The binder covers a surface of a PD(D/E)XK endonuclease domain-containing protein made up of a helix near the C-terminus, neighboring strands and several loops. The patch mixes aromatic side chains with positively charged ones. All structures here are modeled complexes, and the outcomes drawn from them are predictions rather than measurements.

Target sequence: MTSLIRNRNQVKQVIDFTGVQNGNMHPSDVDFVLEFDNHVLILGEVKRKYNKIPTGQKLILERIIDKWGEGGIALKVEHEYKDDKTNIPLDECVVTARYYKGNWTYFKEPKNFISYINKIGKHFNCSKCKF

Starting binder, a 122-residue nanobody: QVQLVESGGGLVQAGASLRLSCAASGSTVNSPLSRMGWYRQAPGKQRELVAAITNVFDSTNYADSVKGRFTISRDRAKNMVYLQMNSLKPEDTAVYYCNFDAMSGPEDEESWGQGTQVTVSS

In silico complex, binder last:
Amino acid sequence: MTSLIRNRNQVKQVIDFTGVQNGNMHPSDVDFVLEFDNHVLILGEVKRKYNKIPTGQKLILERIIDKWGEGGIALKVEHEYKDDKTNIPLDECVVTARYYKGNWTYFKEPKNFISYINKIGKHFNCSKCKF
Amino acid sequence: QVQLVESGGGLVQAGASLRLSCAASGSTVNSPLSRMGWYRQAPGKQRELVAAITNVFDSTNYADSVKGRFTISRDRAKNMVYLQMNSLKPEDTAVYYCNFDAMSGPEDEESWGQGTQVTVSS
């Protein structure tokens, strides 16, 4: 299996948002995006277990998903790596919450990432959303 | 928890039609992230999807073997899901199961009916 991280030196460089500010406005990022044919949009934020999505980032996810419409969903994804030097394999992560049509749902039990993404594909009738 | 009751199975000749009905009840039957469908299982074979309808987009999905012959539909007011089966073939002989699947609140939810037999004779 070939890794999708192709230029590790450039990936280790942090993009510094300092200097792109107007009051409280500054750039934000999204950890991953899956978009299918202008039909389904999945946004994800990846956090270490017990960390919360900051309020500002959470609002950005909600607003993008709300504008996308019925096929939009945002996910809180978690991992248990404790140091900041380990690459985080997304397929080993778990989904702990989702945002859909104005509501966050927090799961009692974490869902395997691949299993949950495939379930989204099934429920949104999106055959390309299968891994 | 959703409960499912199928009806409408029976013995028919090849080329005939049947309409299966699935009555759904329960507090989560109208979940916005839900999917209902029909599966079938013939003796000695694995259970297979026949048709499904999703709450997202009201989209339908059919197995290749039934496209053009079968139609899934929903009556939201009666909480009913139907499978209209036209041009029936002996190969359609199976037990047909209604299925409900939801990306539920804190917990996953899936329910199955008890099944209804469809037999198509030559």
């Amino acid at each position: 299996m070939t890794s999708l991280i192709r230029n590790r030196n450039q990936v280790k460089q942090v993009i510094d948002f300092t200097g792109v500010q107007n009051g409280n406005m500054h750039p934000s990022d999204v950890d991953f995006v899956l978009e299918f044919d202008n039909h389904v949009l999945i946004l994800g934020e990846v956090k270490r277990k017990y960390n919360k999505i900051p309020t500002g980032q959470k609002l950005i996810l909600e607003r993008i998903i709300d504008k996308w419409g019925e096929g939009g969903i945002a996910l809180k994804v978690e991992h248990e790596y404790k140091d900041d030097k380990t690459n985080i394999p997304l397929d080993e992560c778990v989904v702990t919450a989702r945002y859909y049509k104005g509501n966050w749902t927090y799961f009692k039990e974490p869902k395997n990432f691949i299993s949950y993404i495939n379930k989204i594909g099934k429920h949104f009738n999106c055959s390309k959303c299968k891994f | 928890q959703v409960q499912l009751v199928e009806s409408g199975g029976g013995l028919v000749q090849a080329g005939a039609s049947l309409r299966l009905s699935c009555a759904a009840s329960g507090s989560t039957v109208n979940s916005p992230l839900s999917r209902m469908g029909w599966y079938r299982q013939a003796p000695g074979k694995q259970r297979e999807l026949v048709a499904a309808i999703t709450n997202v987009f009201d989209s339908t999905n059919y197995a290749d073997s039934v496209k053009g012959r079968f139609t899934i539909s929903r009556d939201r007011a009666k909480n009913m899901v139907y499978l209209q089966m036209n041009s029936l073939k002996p190969e359609d002989t199976a037990v047909y199961y209604c299925n409900f699947d939801a990306m539920s609140g804190p917990e996953d939810e899936e329910s199955w009916g008890q099944g209804t037999q469809v037999t198509v004779s030559s």

Numbering runs sequentially along each chain and follows no antibody scheme. In CDR1, binder L33 rests against target R98, Y100 and F124. CDR2 stretches from target H39, E70 and G71 to H123, F124 and N125. In CDR3, binder M103 lies against the helix, while D101, E107 and D108 pair with target lysines. Each candidate makes one substitution in the incumbent, the best design up to that point.

## Candidate 1: V56A

V56A in CDR2 scores above the starting design. Alanine keeps the valine's contacts with target E70 and F124, and binder F57 now reaches F124 too. New hydrogen bonds link binder S59 to target N125 and binder S104 to target T105. The smaller side chain may let the loop settle closer. V56A is carried forward.

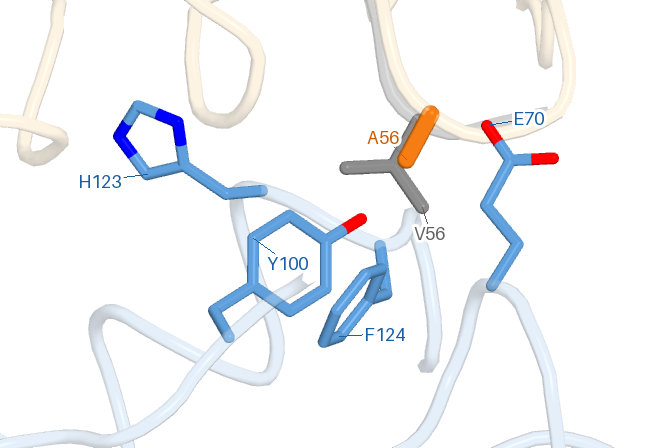
V56A is shown with the old side chain in gray, the new one in orange, and target E70, Y100, H123 and F124 in blue. In every panel, a dashed line is a polar contact in that particular model; the text follows the consensus of the predictions, so the two can differ.

## Candidate 2: T60S

With T60S, also in CDR2, predicted affinity increases. The backbone hydrogen bond to target N125 persists, and binder N61 comes into contact with the same asparagine. Removing threonine's methyl group plausibly eases the fit along this stretch. The candidate becomes the incumbent.

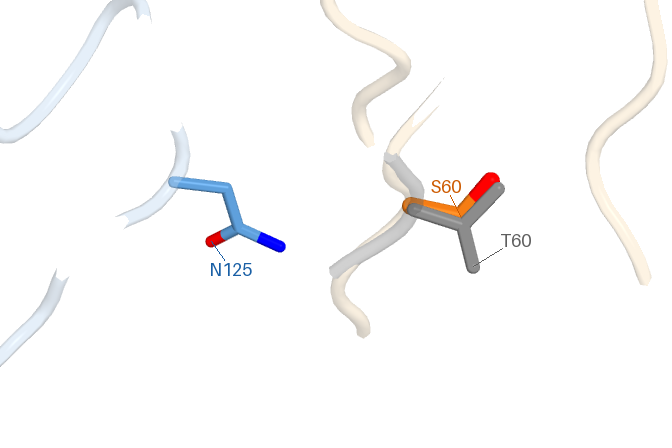
Binder T60S is shown beside target N125.

## Candidate 3: S34D

S34D in CDR1 ranks far lower than the incumbent. Serine and aspartate both only graze target H123. Binder A102 gains a backbone hydrogen bond to target K119, but binder A56, S59 and P106 lose their packing against target E70, N125 and T105, respectively. A charge with no partner may unsettle the loops.

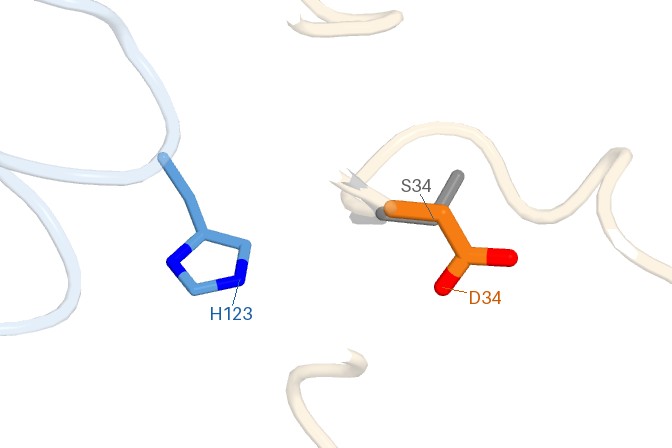
Binder S34D is shown with target H123.

## Candidate 4: S104A

S104A in CDR3 leaves computed binding about level, and the incumbent stays. Serine's backbone hydrogen bonds to target R98 and T105 give way to a faint contact with R98, and binder P106 parts from T105. These interactions apparently add little on balance.

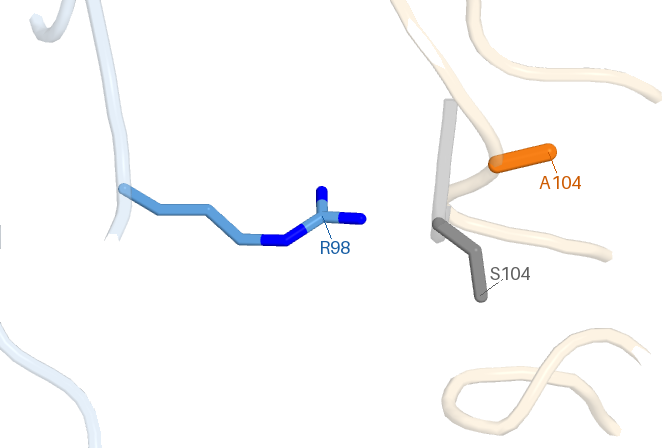
Binder S104A is shown next to target R98.

## Candidate 5: S34K

S34K comes out behind in the prediction. Like serine, lysine hardly meets target H123, and the packing lost with aspartate at target E70, N125 and T105 is lost again. Since both charges do harm, the likelier problem is fitting a larger, charged group at this CDR1 position, whatever its sign.

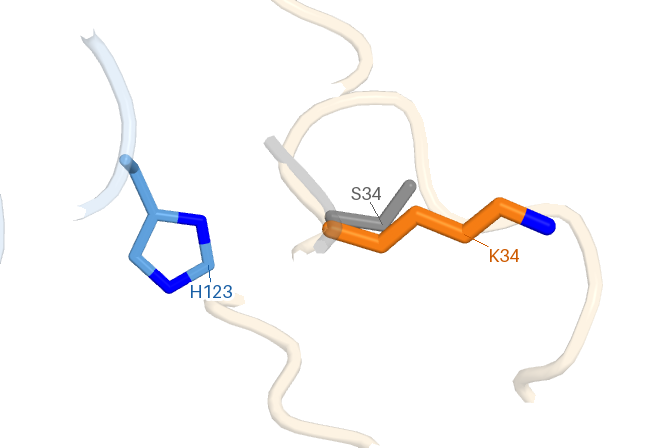
Binder S34K is shown with target H123.

## Candidate 6: T54W

Computed binding goes down sharply with T54W in CDR2. Threonine sits against target H123, whereas the tryptophan variant cannot be placed reliably on the target, so its contacts are unknown. The indole ring is probably too large for the available space.

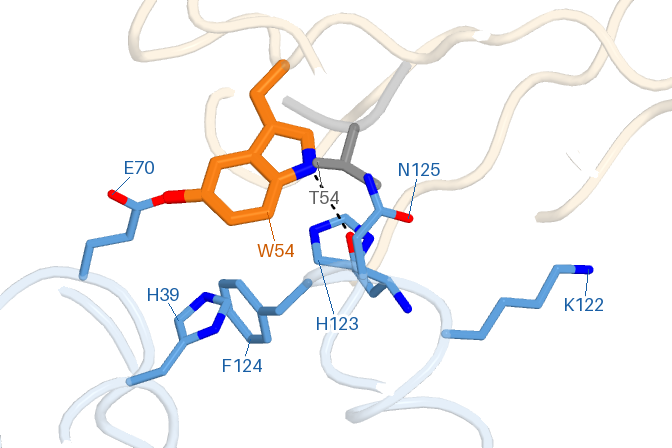
Binder T54W is shown among target H39, E70, K122, H123, F124 and N125.

## Candidate 7: P32V

P32V in CDR1 ranks about even with the incumbent and is not kept. Valine lies against target Y100 as proline does, suggesting that either small nonpolar side chain serves. A close approach between the positive charges of binder R35 and target K122 disappears, with no evident benefit.

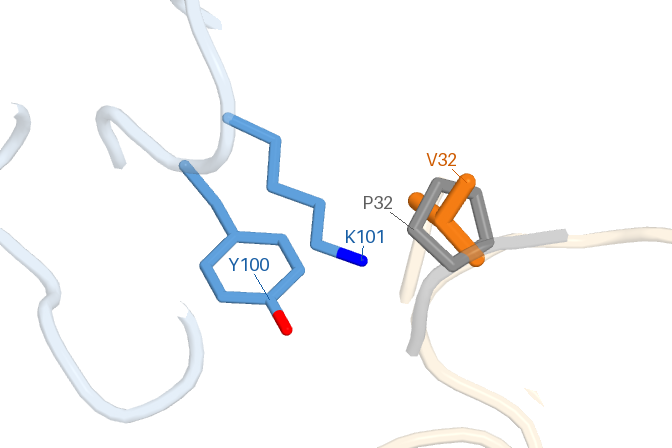
Binder P32V is shown near target Y100 and K101.

## Candidate 8: A102N

A102N in CDR3 comes out ahead in the prediction. Alanine and asparagine each merely brush target H123, and the contacts do not explain the gain. The incumbent now carries V56A, T60S and A102N.

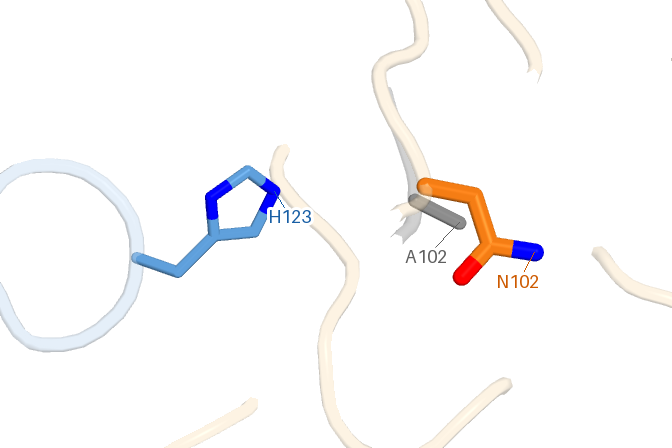
Binder A102N is shown beside target H123.

## Candidate 9: D101G

Predicted affinity decreases steeply with D101G in CDR3. Aspartate forms a salt bridge with target K119 and a backbone hydrogen bond to H123, while glycine holds no lasting contact. Binder S59 and S60 also lose interactions with target N125, and new contacts from binder L33 and S104 do not compensate. Both the missing charge and a more flexible backbone could contribute.

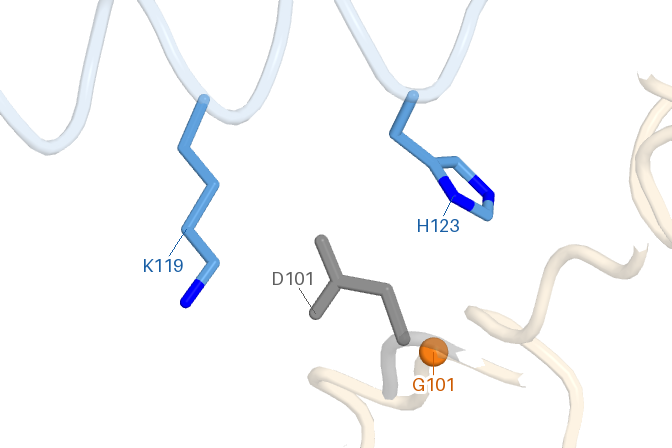
Binder D101G is shown with target K119 and H123.

## Candidate 10: L33F

L33F in CDR1 scores far below the incumbent. Phenylalanine retains leucine's contacts with target R98, Y100 and F124 and adds I73, I120 and H123. However, binder P32 leaves target Y100, and binder S59 loses both its hydrogen bond and its packing with target N125. The ring may make room for itself at the expense of the surrounding fit.

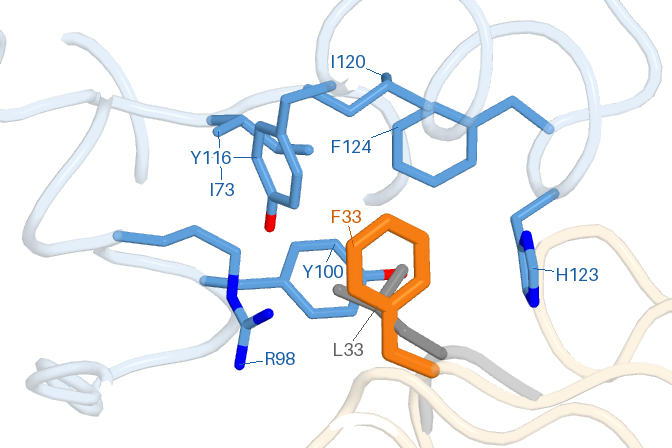
Binder L33F is shown among target I73, R98, Y100, Y116, I120, H123 and F124.

## Candidate 11: R35L

With R35L in CDR1, predicted affinity is essentially unchanged, so arginine stays. Leucine keeps the contact with target K122 and adds H123. Binder D101 gains a salt bridge to K122, and binder N61 a hydrogen bond to target N125. Removing a positive charge beside a lysine looks attractive, but these gains bring no clear advantage.

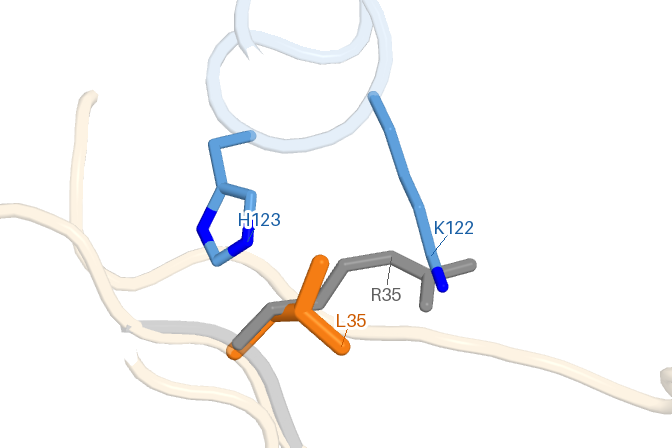
Binder R35L is shown next to target K122 and H123.

## Candidate 12: S104P

S104P ranks far lower than the incumbent. Serine makes a backbone hydrogen bond to target R98; with proline, no dependable binding arrangement emerges. Because alanine is tolerated here, the missing hydroxyl is an unlikely cause. Proline's constrained backbone and lack of an amide hydrogen more plausibly disrupt CDR3.

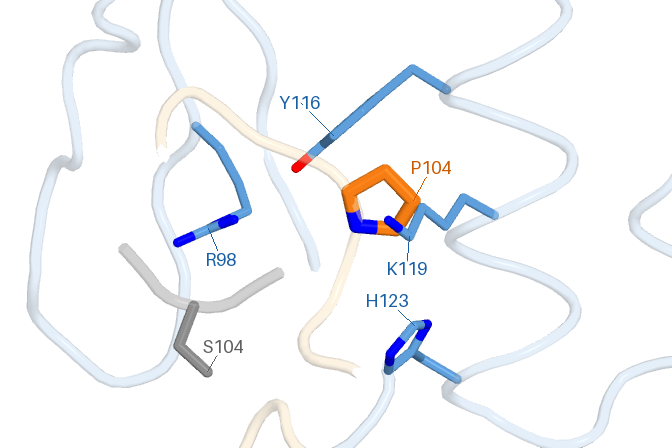
The S104P variant is laid onto the earlier design's pose, with target R98, Y116, K119 and H123.

## Candidate 13: L33A

L33A falls far behind in the prediction. Leucine spans target R98, Y100 and F124, but after the cut to alanine the binder's position on the target is uncertain. A methyl group probably cannot fill this largely aromatic site. Taken with phenylalanine, the result suggests a narrow size range.

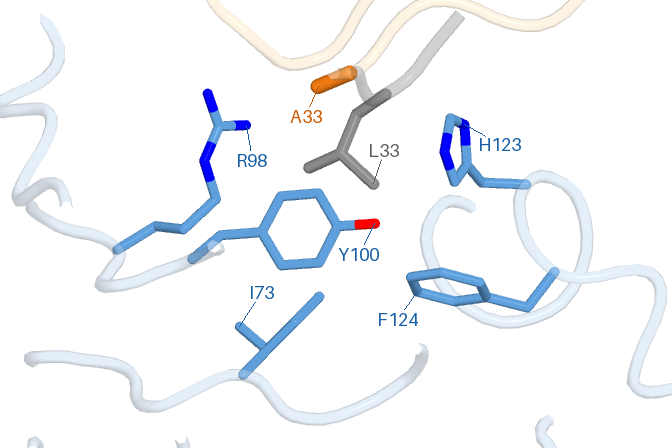
Binder L33A is shown with target I73, R98, Y100, H123 and F124.

## Candidate 14: L33I

L33I scores on a par with the incumbent, which is retained. Isoleucine preserves the contacts with target R98, Y100 and F124 and also reaches H123. It matches leucine in size and nonpolar character, supporting the inference that this site needs a medium aliphatic side chain.

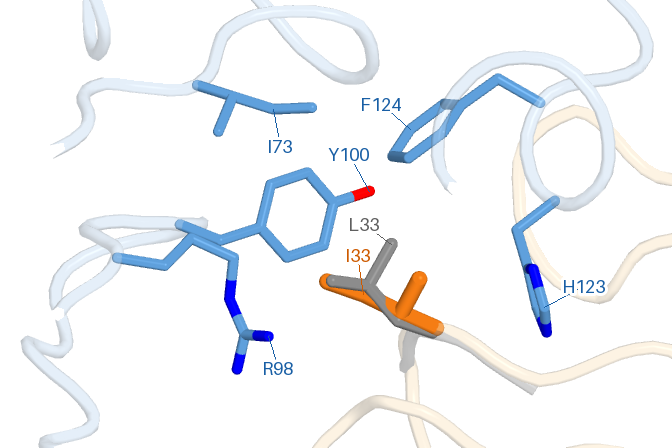
Binder L33I is shown with target I73, R98, Y100, H123 and F124.

## Candidate 15: P106R

P106R in CDR3 sends computed binding down by a wide margin. The main-chain hydrogen bond with target K108 survives, but packing against target T105 is exchanged for a hydrogen bond to the backbone of target Y106. Proline may hold the loop in a useful shape, and arginine's charge may be unwelcome near the target's lysines.

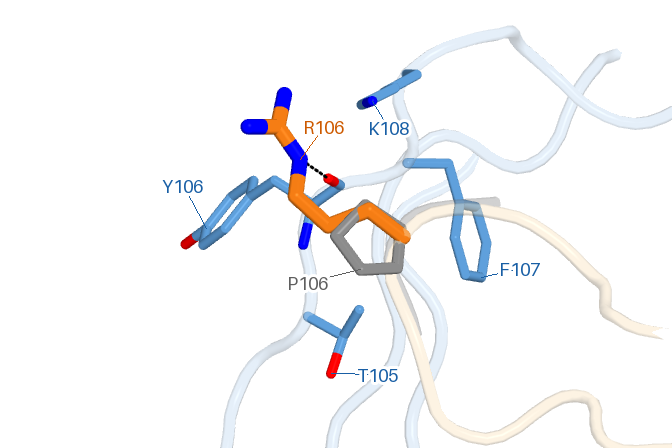
Binder P106R is shown alongside target T105, Y106, F107 and K108.

## Candidate 16: N102I

N102I scores far below the incumbent. Either residue only skims target H123. Binder D101 gains a salt bridge to target K122, while binder P106 loses contact with target T105, changes that hardly account for so large a drop. As asparagine also outranks alanine, a polar side chain may better suit the loop's shape or exposure.

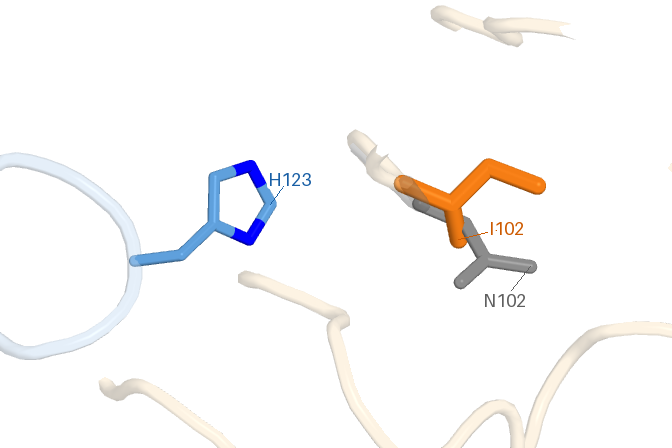
Binder N102I is shown beside target H123.

## The resulting design

The best design overall is candidate 8, which combines V56A, T60S and A102N. It ranks far higher than the starting design, and its interface is predicted with confidence.

Its sequence: QVQLVESGGGLVQAGASLRLSCAASGSTVNSPLSRMGWYRQAPGKQRELVAAITNAFDSSNYADSVKGRFTISRDRAKNMVYLQMNSLKPEDTAVYYCNFDNMSGPEDEESWGQGTQVTVSS

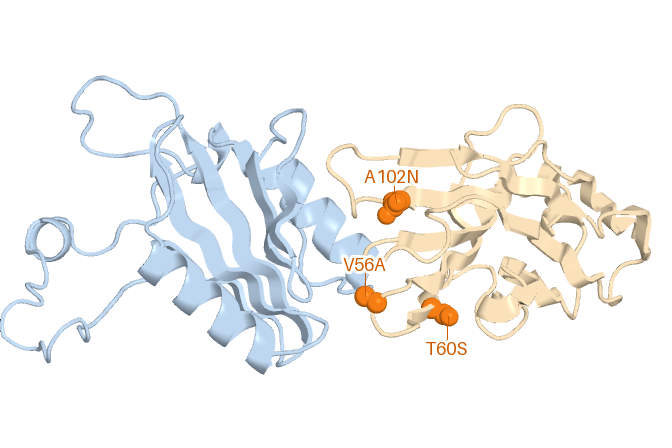
The whole complex is shown with the target in pale blue, the binder in pale orange and the side chains that differ from the start as orange spheres.

The predictions favor a medium aliphatic residue, leucine or isoleucine, at binder position 33, against target R98, Y100 and F124. They also favor aspartate at 101, paired with target K119, and proline at 106, against target T105. In CDR2, compact side chains do best among those tried: threonine at 54, alanine at 56 and serine at 60. Serine at 34 and asparagine at 102 are preferred despite minimal target contact.

The modeled interface also rests on binder F57 against target H39, E70, G71 and F124, binder M103 against the helix, and binder E107 and D108 paired with target K108, K111 and K119. Their aromatic, nonpolar and acidic side chains appear well matched, though no candidate tests them. There is some latitude at binder 32, 35 and 104, which accept valine, leucine and alanine, respectively.

The predictions argue against alanine or an aromatic ring at binder 33, either charge at 34, great bulk at 54, glycine at 101, isoleucine at 102, proline at 104 and arginine at 106. Overall, they favor closely sized nonpolar groups on the target's aromatic patch and acidic partners for its lysines, and extra contacts alone are no assurance of higher predicted affinity.